A nanobody against a PilZ domain-containing protein

The target is a PilZ domain-containing protein from Candidatus Fermentithermobacillaceae bacterium.

Target sequence: MTRNDDTQRRRDYRSSAAYPVWYRDLRSVEQDGEWIRSVSRDLSGGGVCIQMPDAPPVQRKPGDLLEVQVVVPPTPVFAIAEVVRVFQDDSGAWYAGVMFASIDAGDRDRIVSAVLREGVKNR

Starting nanobody, numbered sequentially along the chain: DVQLVESGGGLVQAGGSLGLSCAASGTTIGDNVMGWYRQAPGKQREMVATSISGSAPFYADSAKGRFTISRDNAKNTVYLQMNSLKPEDTAVYYCNYVSSDSGYEPQDYWGQGTQVTVSS

Backbone model:
Amino acid sequence: MTRNDDTQRRRDYRSSAAYPVWYRDLRSVEQDGEWIRSVSRDLSGGGVCIQMPDAPPVQRKPGDLLEVQVVVPPTPVFAIAEVVRVFQDDSGAWYAGVMFASIDAGDRDRIVSAVLREGVKNR
Amino acid sequence: DVQLVESGGGLVQAGGSLGLSCAASGTTIGDNVMGWYRQAPGKQREMVATSISGSAPFYADSAKGRFTISRDNAKNTVYLQMNSLKPEDTAVYYCNYVSSDSGYEPQDYWGQGTQVTVSS
């Protein structure tokens, strides 16, 4: 019981380490949907904040659905994610905060373990 | 070399049902991400259903409650059961396989598509 609460807290922990991320819109007019390469600003078991590589992503708004691949050794993690916010930082870079809507439980655990291990390494 | 072959498309009356199959070769579908997309004339290609092993399937709002994605790993096949079909379900349906087994860059594989036509 108390250990289940600890599990949830660990899923909420975020790492600011940059993890490679690939993403694309679930709705696309292109025959071969192209994956966009980027990096995470933060990562947790619940979601990822993705740097948008171009000027304001005019197509990105809360409620949009993405396929994402987060590169966490030994293999990438696939998820369906929902955009929950879009924002710009002080340098003018754009970001989308996305929440995992569908993800394999084992893969979520790999993200959580990787994120917690980065926290230990940093101190 | 991964190949996907869809089958099961055709003409069906509104309210009817149709089952689509996507047989994969050159890989095992195993734990990989499989999906069904559709594209109607003059519209964007859109996700219908996505299967991530170890998770409940994810459905587009237009498909929820009517469509079911499933897998048969022994036959290396993914299915889309479509019930209570409506004319707006008319589209070419595509099977999708996303591989990340080698390297980190995702690779998409698509079938040729199968036409589904729902008449009033």
């Amino acid at each position: 019981m108390t250990r289940n609460d600890d599990t949830q807290r660990r899923r909420d922990y975020r790492s600011s380490a940059a993890y490679p991320v690939w993403y694309r819109d679930l709705r696309s007019v292109e025959q071969d949907g192209e994956w966009i390469r980027s990096v995470s600003r933060d990562l947790s078991g619940g979601g990822v904040c993705i740097q948008m590589p171009d000027a304001p992503p005019v197509q990105r708004k809360p409620g949009d659905l993405l396929e994402v691949q987060v590169v966490v050794p030994p293999t990438p993690v696939f998820a369906i994610a929902e955009v929950v916010r879009v924002f710009q930082d002080d340098s003018g870079a754009w970001y989308a905060g996305v929440m995992f809507a569908s993800i394999d439980a084992g893969d979520r655990d790999r993200i959580v373990s990787a994120v917690l291990r980065e926290g230990v390494k940093n101190r | 070399d991964v190949q996907l072959v869809e089958s099961g498309g055709g003409l069906v009356q509104a309210g009817g049902s149709l089952g689509l199959s996507c047989a994969a070769s050159g890989t095992t579908i195993g734990d990989n991400v499989m999906g069904w997309y559709r594209q109607a004339p003059g519209k964007q290609r859109e996700m219908v259903a996505t299967s991530i092993s170890g998770s409940a399937p994810f459905y587009a709002d237009s498909a929820k409650g009517r469509f079911t994605i499933s897998r048969d790993n022994a036959k290396n096949t993914v299915y889309l059961q479509m019930n209570s079909l409506k004319p707006e379900d008319t589209a070419v349906y595509y099977c999708n396989y996303v591989s990340s087994d080698s390297g980190y860059e995702p690779q998409d594989y698509w079938g040729q598509g199968t036409q589904v036509t729902v008449s009033s």

Nothing here has been measured: all structures and all effects on binding are model predictions.

The first round puts tyrosine in place of Phe58, in the binder's CDR2, and is predicted to be neutral. Phenylalanine lies against the target's Leu65, Ile80 and Ser102. Tyrosine keeps Leu65 and Ile80 and trades Ser102 for Leu26, while the binder's Arg45 loses the target's Gln31. Either ring seems to suit this largely hydrophobic patch. The starting design remains the template, the best design so far.

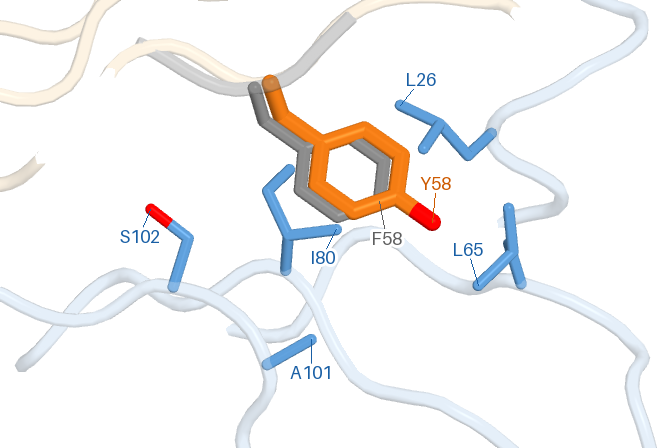
Tyrosine (orange) in place of Phe58 (gray), with target residues Leu26, Leu65, Ile80 and Ser102 (blue). Only one of the repeated predictions is pictured each time, with dashes for its possible hydrogen bonds; the text counts only contacts that most of the models share.

Valine in place of Pro106, in CDR3, scores far below the template. Proline nestles against the target's Trp22, Trp35 and Gln69, whereas the variant cannot be placed reliably. Proline stacks well on aromatic rings and restrains the backbone, and valine may give up both advantages.

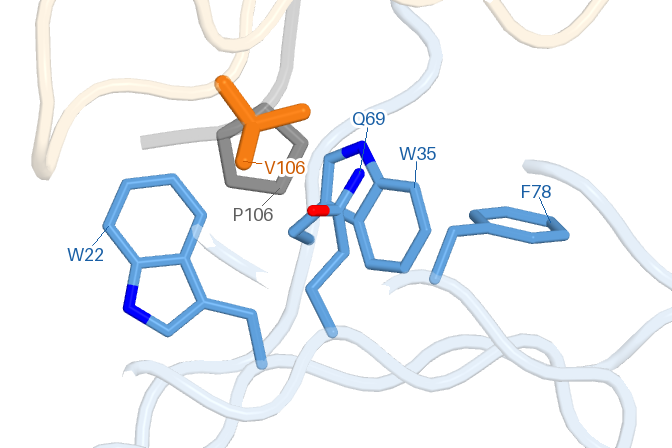
Valine in place of Pro106, with target Trp22, Trp35 and Gln69.

Arginine in place of Ser55, in CDR2, is predicted to be deleterious. The serine hydrogen-bonds to the target's Ser102. Arginine may be too bulky here, but the modelled complex is too uncertain to show a cause.

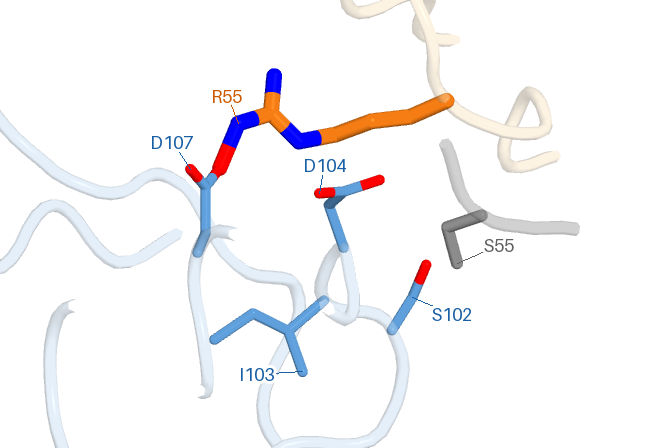
Arginine in place of Ser55, with target Ser102, Asp104 and Asp107.

With leucine in place of Pro106, the nanobody is predicted to bind much more weakly. As with valine, no dependable arrangement emerges, suggesting that hydrophobicity alone cannot reproduce proline's fit against the target's tryptophans.

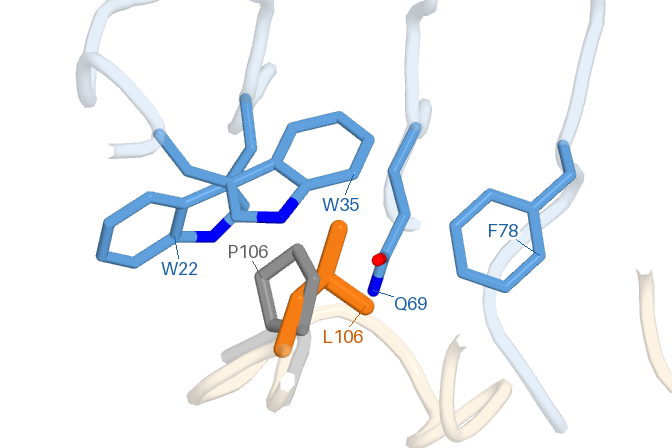
Leucine in place of Pro106, laid onto the template's pose, with target Trp22, Trp35 and Gln69.

The next round combines serine in place of Ile52, glycine in place of Ser53, lysine in place of Ser55 and serine in place of Val98, and scores far below the template. Originally, Ile52 and Ser55 engage the target's Ser102, Ser53 grazes Asp104, and Val98 brushes Arg24, Trp35 and Phe78. Stripping hydrophobic side chains from CDR2 and CDR3 could be costly, but the variant's placement is unresolved and no mutation can be singled out.

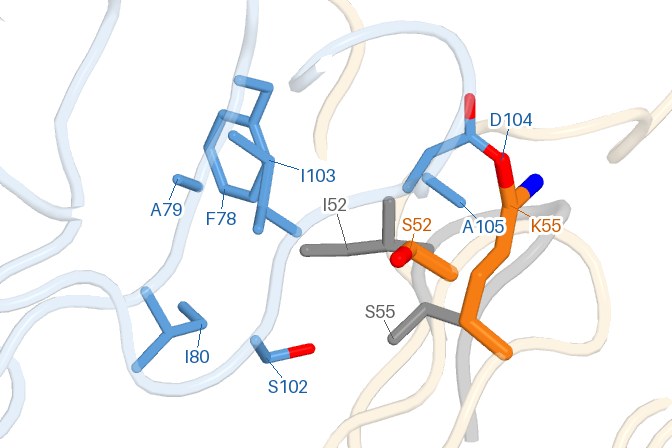
Lysine in place of Ser55 and serine in place of Ile52, with target Ile80, Ser102 and Asp104.

Phenylalanine in place of both Tyr104 and Pro106, in CDR3, is predicted to be strongly deleterious. Tyr104 only skims the target's Trp22 and Gln69, where Pro106 is closely engaged. The complex is again uncertain. Given the earlier rounds, losing proline is the likelier cause, though the mutations are not separated.

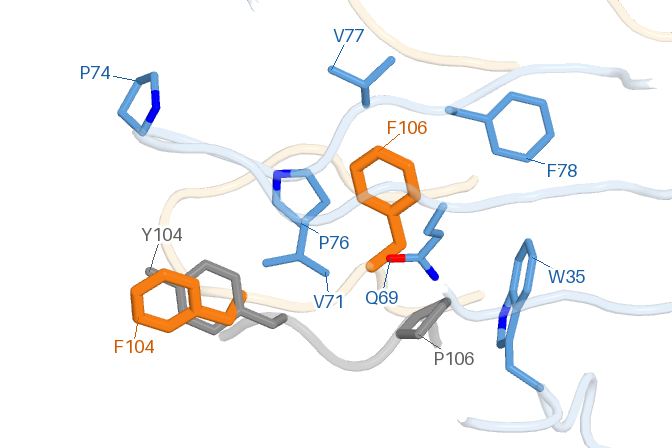
Phenylalanine in place of Pro106 and Tyr104, with target Trp35, Gln69 and Phe78.

Proline in place of Val33, threonine in place of Ser53, alanine in place of Pro57 and isoleucine in place of the binder's Ser102 together score above the template. In CDR1, Pro33 keeps valine's contact with the target's Phe78. Thr53 turns a glancing contact with Asp104 into a hydrogen bond. Positions 57 and 102 previously have no lasting partner; now Ala57 makes a backbone hydrogen bond to the target's Ser102, and Ile102 covers the target's Val71 and its loop from Pro73 to Pro76, a largely nonpolar surface suited to isoleucine.

Elsewhere, the binder's Ile52 takes over the target's Ile80 from Thr50, Phe58 reaches Leu26, and Ser55 loses its hydrogen bond. The credit cannot be divided, and all four mutations enter the template.

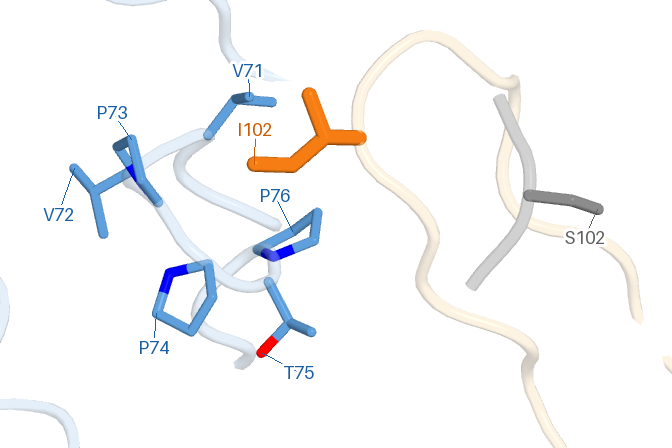
Isoleucine in place of the binder's Ser102, the old binder laid onto the new pose, with target Val71 through Pro76.

A variant with tryptophan in place of Pro33 and histidine in place of Ser99 is predicted to bind far more weakly. Trp33 touches the target's Glu67 as well as Phe78, but His99, in CDR3, loses serine's backbone hydrogen bond to Gln69. The binder's Ile52, Thr53 and Pro106 also shed interactions, so the added bulk may disturb the wider fit.

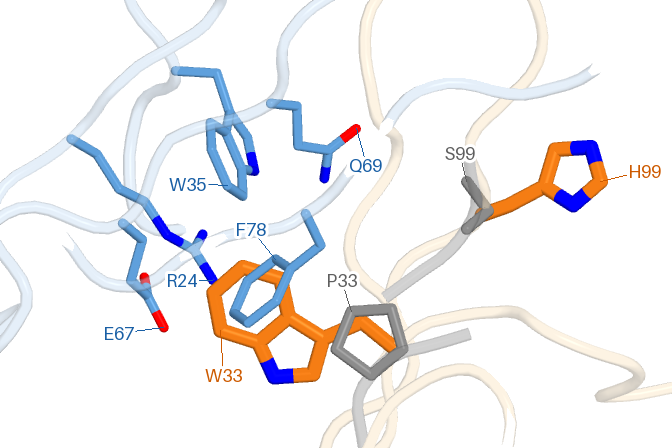
Tryptophan in place of Pro33 and histidine in place of Ser99, with target Glu67, Gln69 and Phe78.

Leucine in place of Ser100, in CDR3, is predicted to be beneficial. Serine hydrogen-bonds to the target's Gln69 and the backbone of Pro76; leucine gives up these bonds and rests against Gln69. Surface hydrogen bonds compete with water, so a well-fitted nonpolar contact may be worth more. Leu100 joins the template.

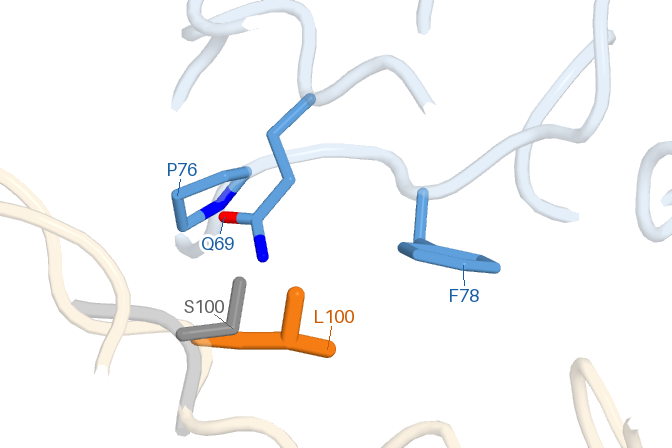
Leucine in place of Ser100, with target Gln69, Pro76 and Phe78.

Valine in place of Leu100 scores below the new template. It meets the target's Pro76 but loses Gln69, which suggests that leucine's reach and shape matter along with its hydrophobicity.

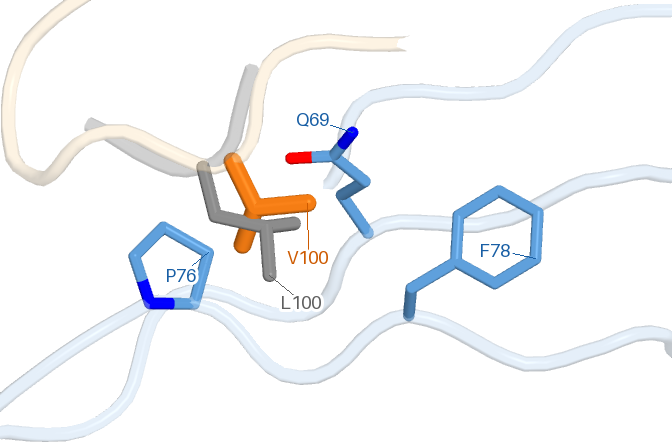
Valine in place of Leu100, with target Gln69 and Pro76.

Histidine in place of Thr53 scores about level with the template, which stays unchanged. Threonine touches and hydrogen-bonds to the target's Asp104, and histidine extends both interactions to Asp107. The extra bond brings no evident gain, perhaps because it only repays the cost of displacing water.

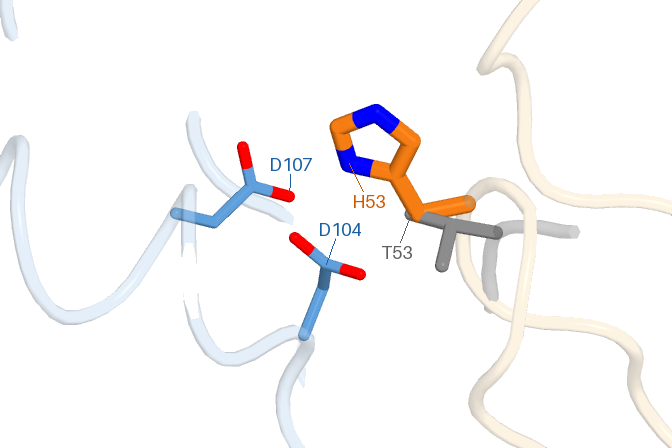
Histidine in place of Thr53, with target Asp104 and Asp107.

Proline in place of Ser99, paired with asparagine in place of Asp108, is predicted to weaken binding. Pro99 loses the backbone bond to the target's Gln69. Also in CDR3, Asp108's salt bridge to Arg24 gives way to Asn108's hydrogen bonds with Arg24 and the Gly33 backbone. The binder's Tyr37 and Asn96 also bond to Arg24 and Thr50 regains Ile80, while Phe58 loses Leu26 and Ile102 loses Val71. The gains apparently fall short of the losses, and either mutation could be responsible.

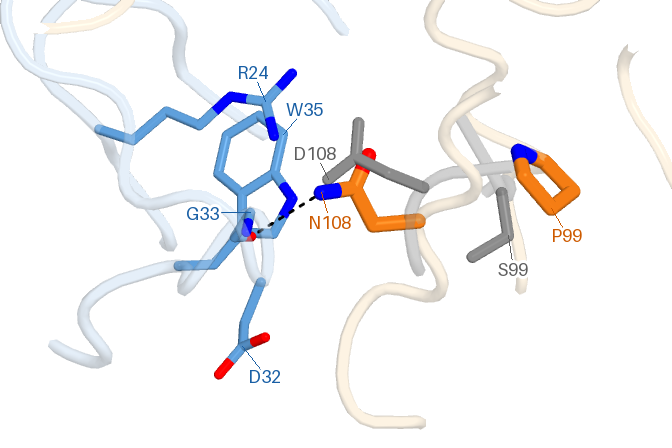
Asparagine in place of Asp108 and proline in place of Ser99, with target Arg24 and Gly33.

Another round brings leucine in place of Phe58, isoleucine in place of Val98, arginine in place of Leu100 and glycine in place of Asp101, and scores below the template. Of the ring's partners on the target, Leu58 keeps only Ile80. Arg100 leaves Gln69 for Pro76, bonding to its backbone, but carries positive charge close to the target's Arg110. Meanwhile Ile98 adds Phe78 to its Trp35 contact, and Gly101 makes backbone bonds to Trp22 and Gln69, where aspartate merely brushes Pro76. Lost packing and charge repulsion may outweigh these gains, though neither is isolated.

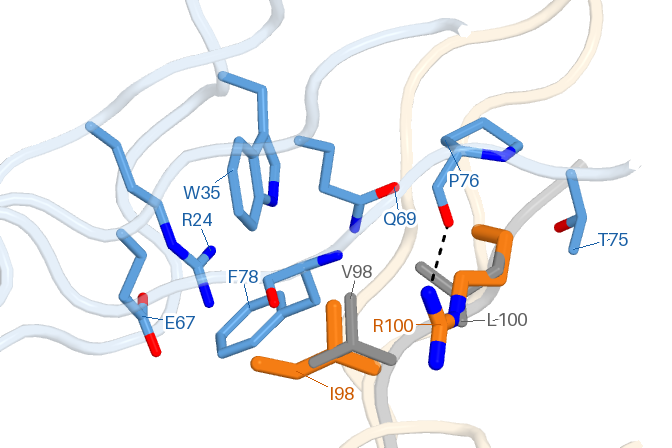
Arginine in place of Leu100 and isoleucine in place of Val98, with target Trp35, Pro76 and Phe78.

Arginine in place of Glu105, in CDR3, is predicted to be neutral and is not kept. Both side chains lie against the target's Trp22, and the binder's Ala56 newly touches Asp104. Tolerance of the charge reversal suggests that the side chain's carbon stem matters more than its tip.

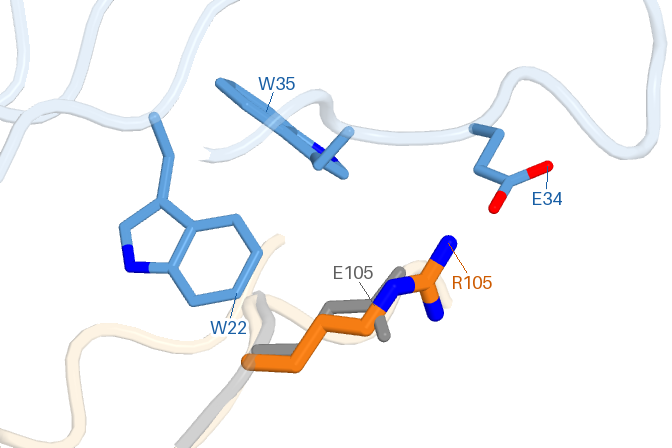
Arginine in place of Glu105, with target Trp22, Glu34 and Trp35.

With valine in place of Phe58, predicted binding is weaker. Like leucine, valine retains the target's Ile80 but loses Leu26, Leu65 and Ser102. Since tyrosine is tolerated, the patch appears to need the breadth of an aromatic ring.

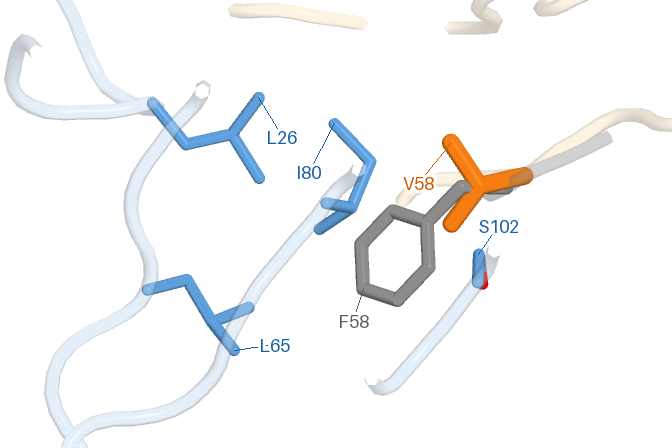
Valine in place of Phe58, with target Leu26, Leu65, Ile80 and Ser102.

Glutamate in place of Pro33 is predicted to be highly deleterious. It still touches the target's Phe78 but brings negative charge close to Glu67. The nanobody shifts, and its Met47, Thr50 and Ile52 lose the target's Leu26, Phe78 and Ser102, respectively. Repulsion, perhaps compounded by the longer side chain, is a plausible cause.

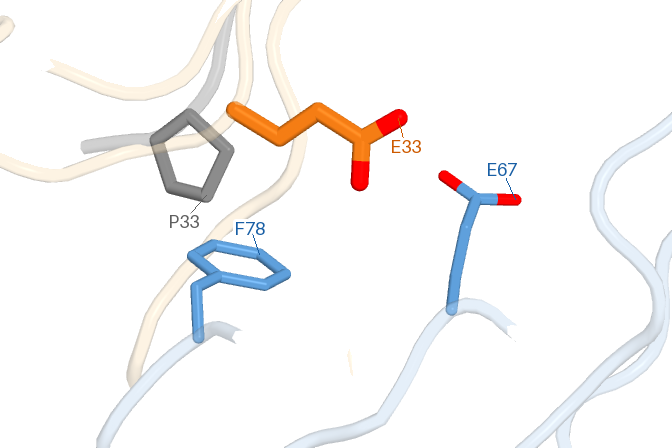
Glutamate in place of Pro33, with target Glu67 and Phe78.

With lysine in place of Thr53 and serine in place of Asp101, the nanobody is predicted to bind more tightly. Lys53 gives up the hydrogen bond to the target's Asp104 but lies along Asp104 and Asp107, forming a salt bridge with the latter despite nearby Arg110. Ser101, like aspartate, only grazes Pro76. The binder's Glu105 gains packing and a hydrogen bond at the target's Trp35, while Val98 loses that residue. The salt bridge is a likely contributor, but removing aspartate's charge may also help. Both mutations are kept.

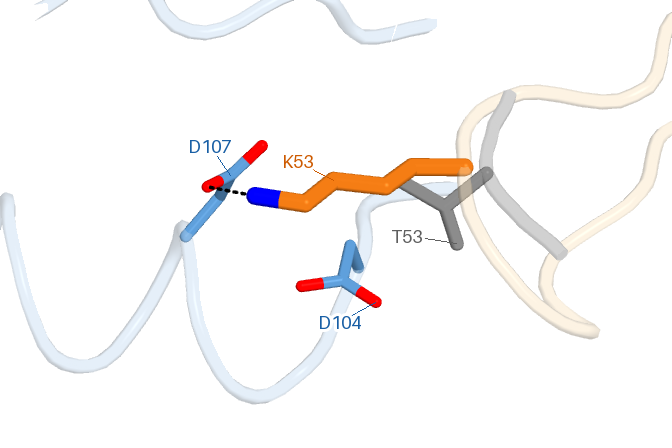
Lysine in place of Thr53, with target Asp104 and Asp107.

This design is the best overall. It carries Pro33, Lys53, Ala57, Leu100, Ser101 and Ile102, scores far above the start, and has a confidently predicted interface.

Final sequence: DVQLVESGGGLVQAGGSLGLSCAASGTTIGDNPMGWYRQAPGKQREMVATSIKGSAAFYADSAKGRFTISRDNAKNTVYLQMNSLKPEDTAVYYCNYVSLSIGYEPQDYWGQGTQVTVSS

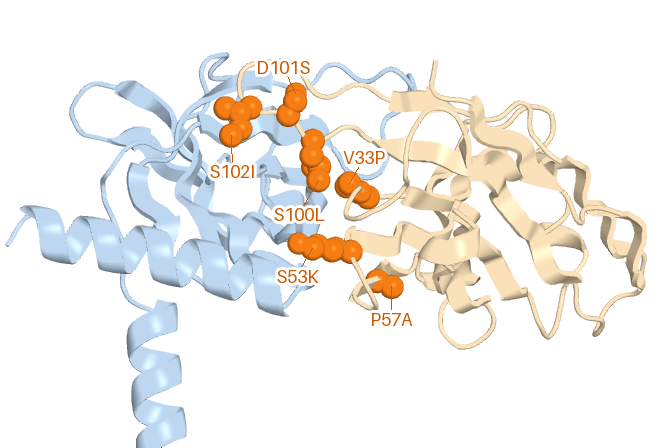
The final complex, with the target pale blue, the binder pale orange and side chains that differ from the start as orange spheres.

Against this target, the predictions favor well-fitted nonpolar contacts: proline at binder position 106 against the target's Trp22 and Trp35, an aromatic ring at 58 over Leu26, Leu65 and Ile80, leucine at 100 against Gln69 and Pro76, and a compact residue at 33 against Phe78. With support only from combined mutations, they also favor isoleucine at 52 beside Phe78 and Ile80, isoleucine at 102 against Val71 and Pro76, lysine at 53 facing Asp107, aspartate at 108 facing Arg24, and backbone bonds from Ala57 and Ser99 to the target's Ser102 and Gln69. Position 105 appears to accept either charge.

The predictions disfavor replacing the binder's Pro106, shrinking the side chains at 58 or 100, placing arginine at 55, and putting an acid, or possibly a bulky ring, at 33 beside the target's Glu67. Additional hydrogen bonds alone do not reliably improve predicted binding.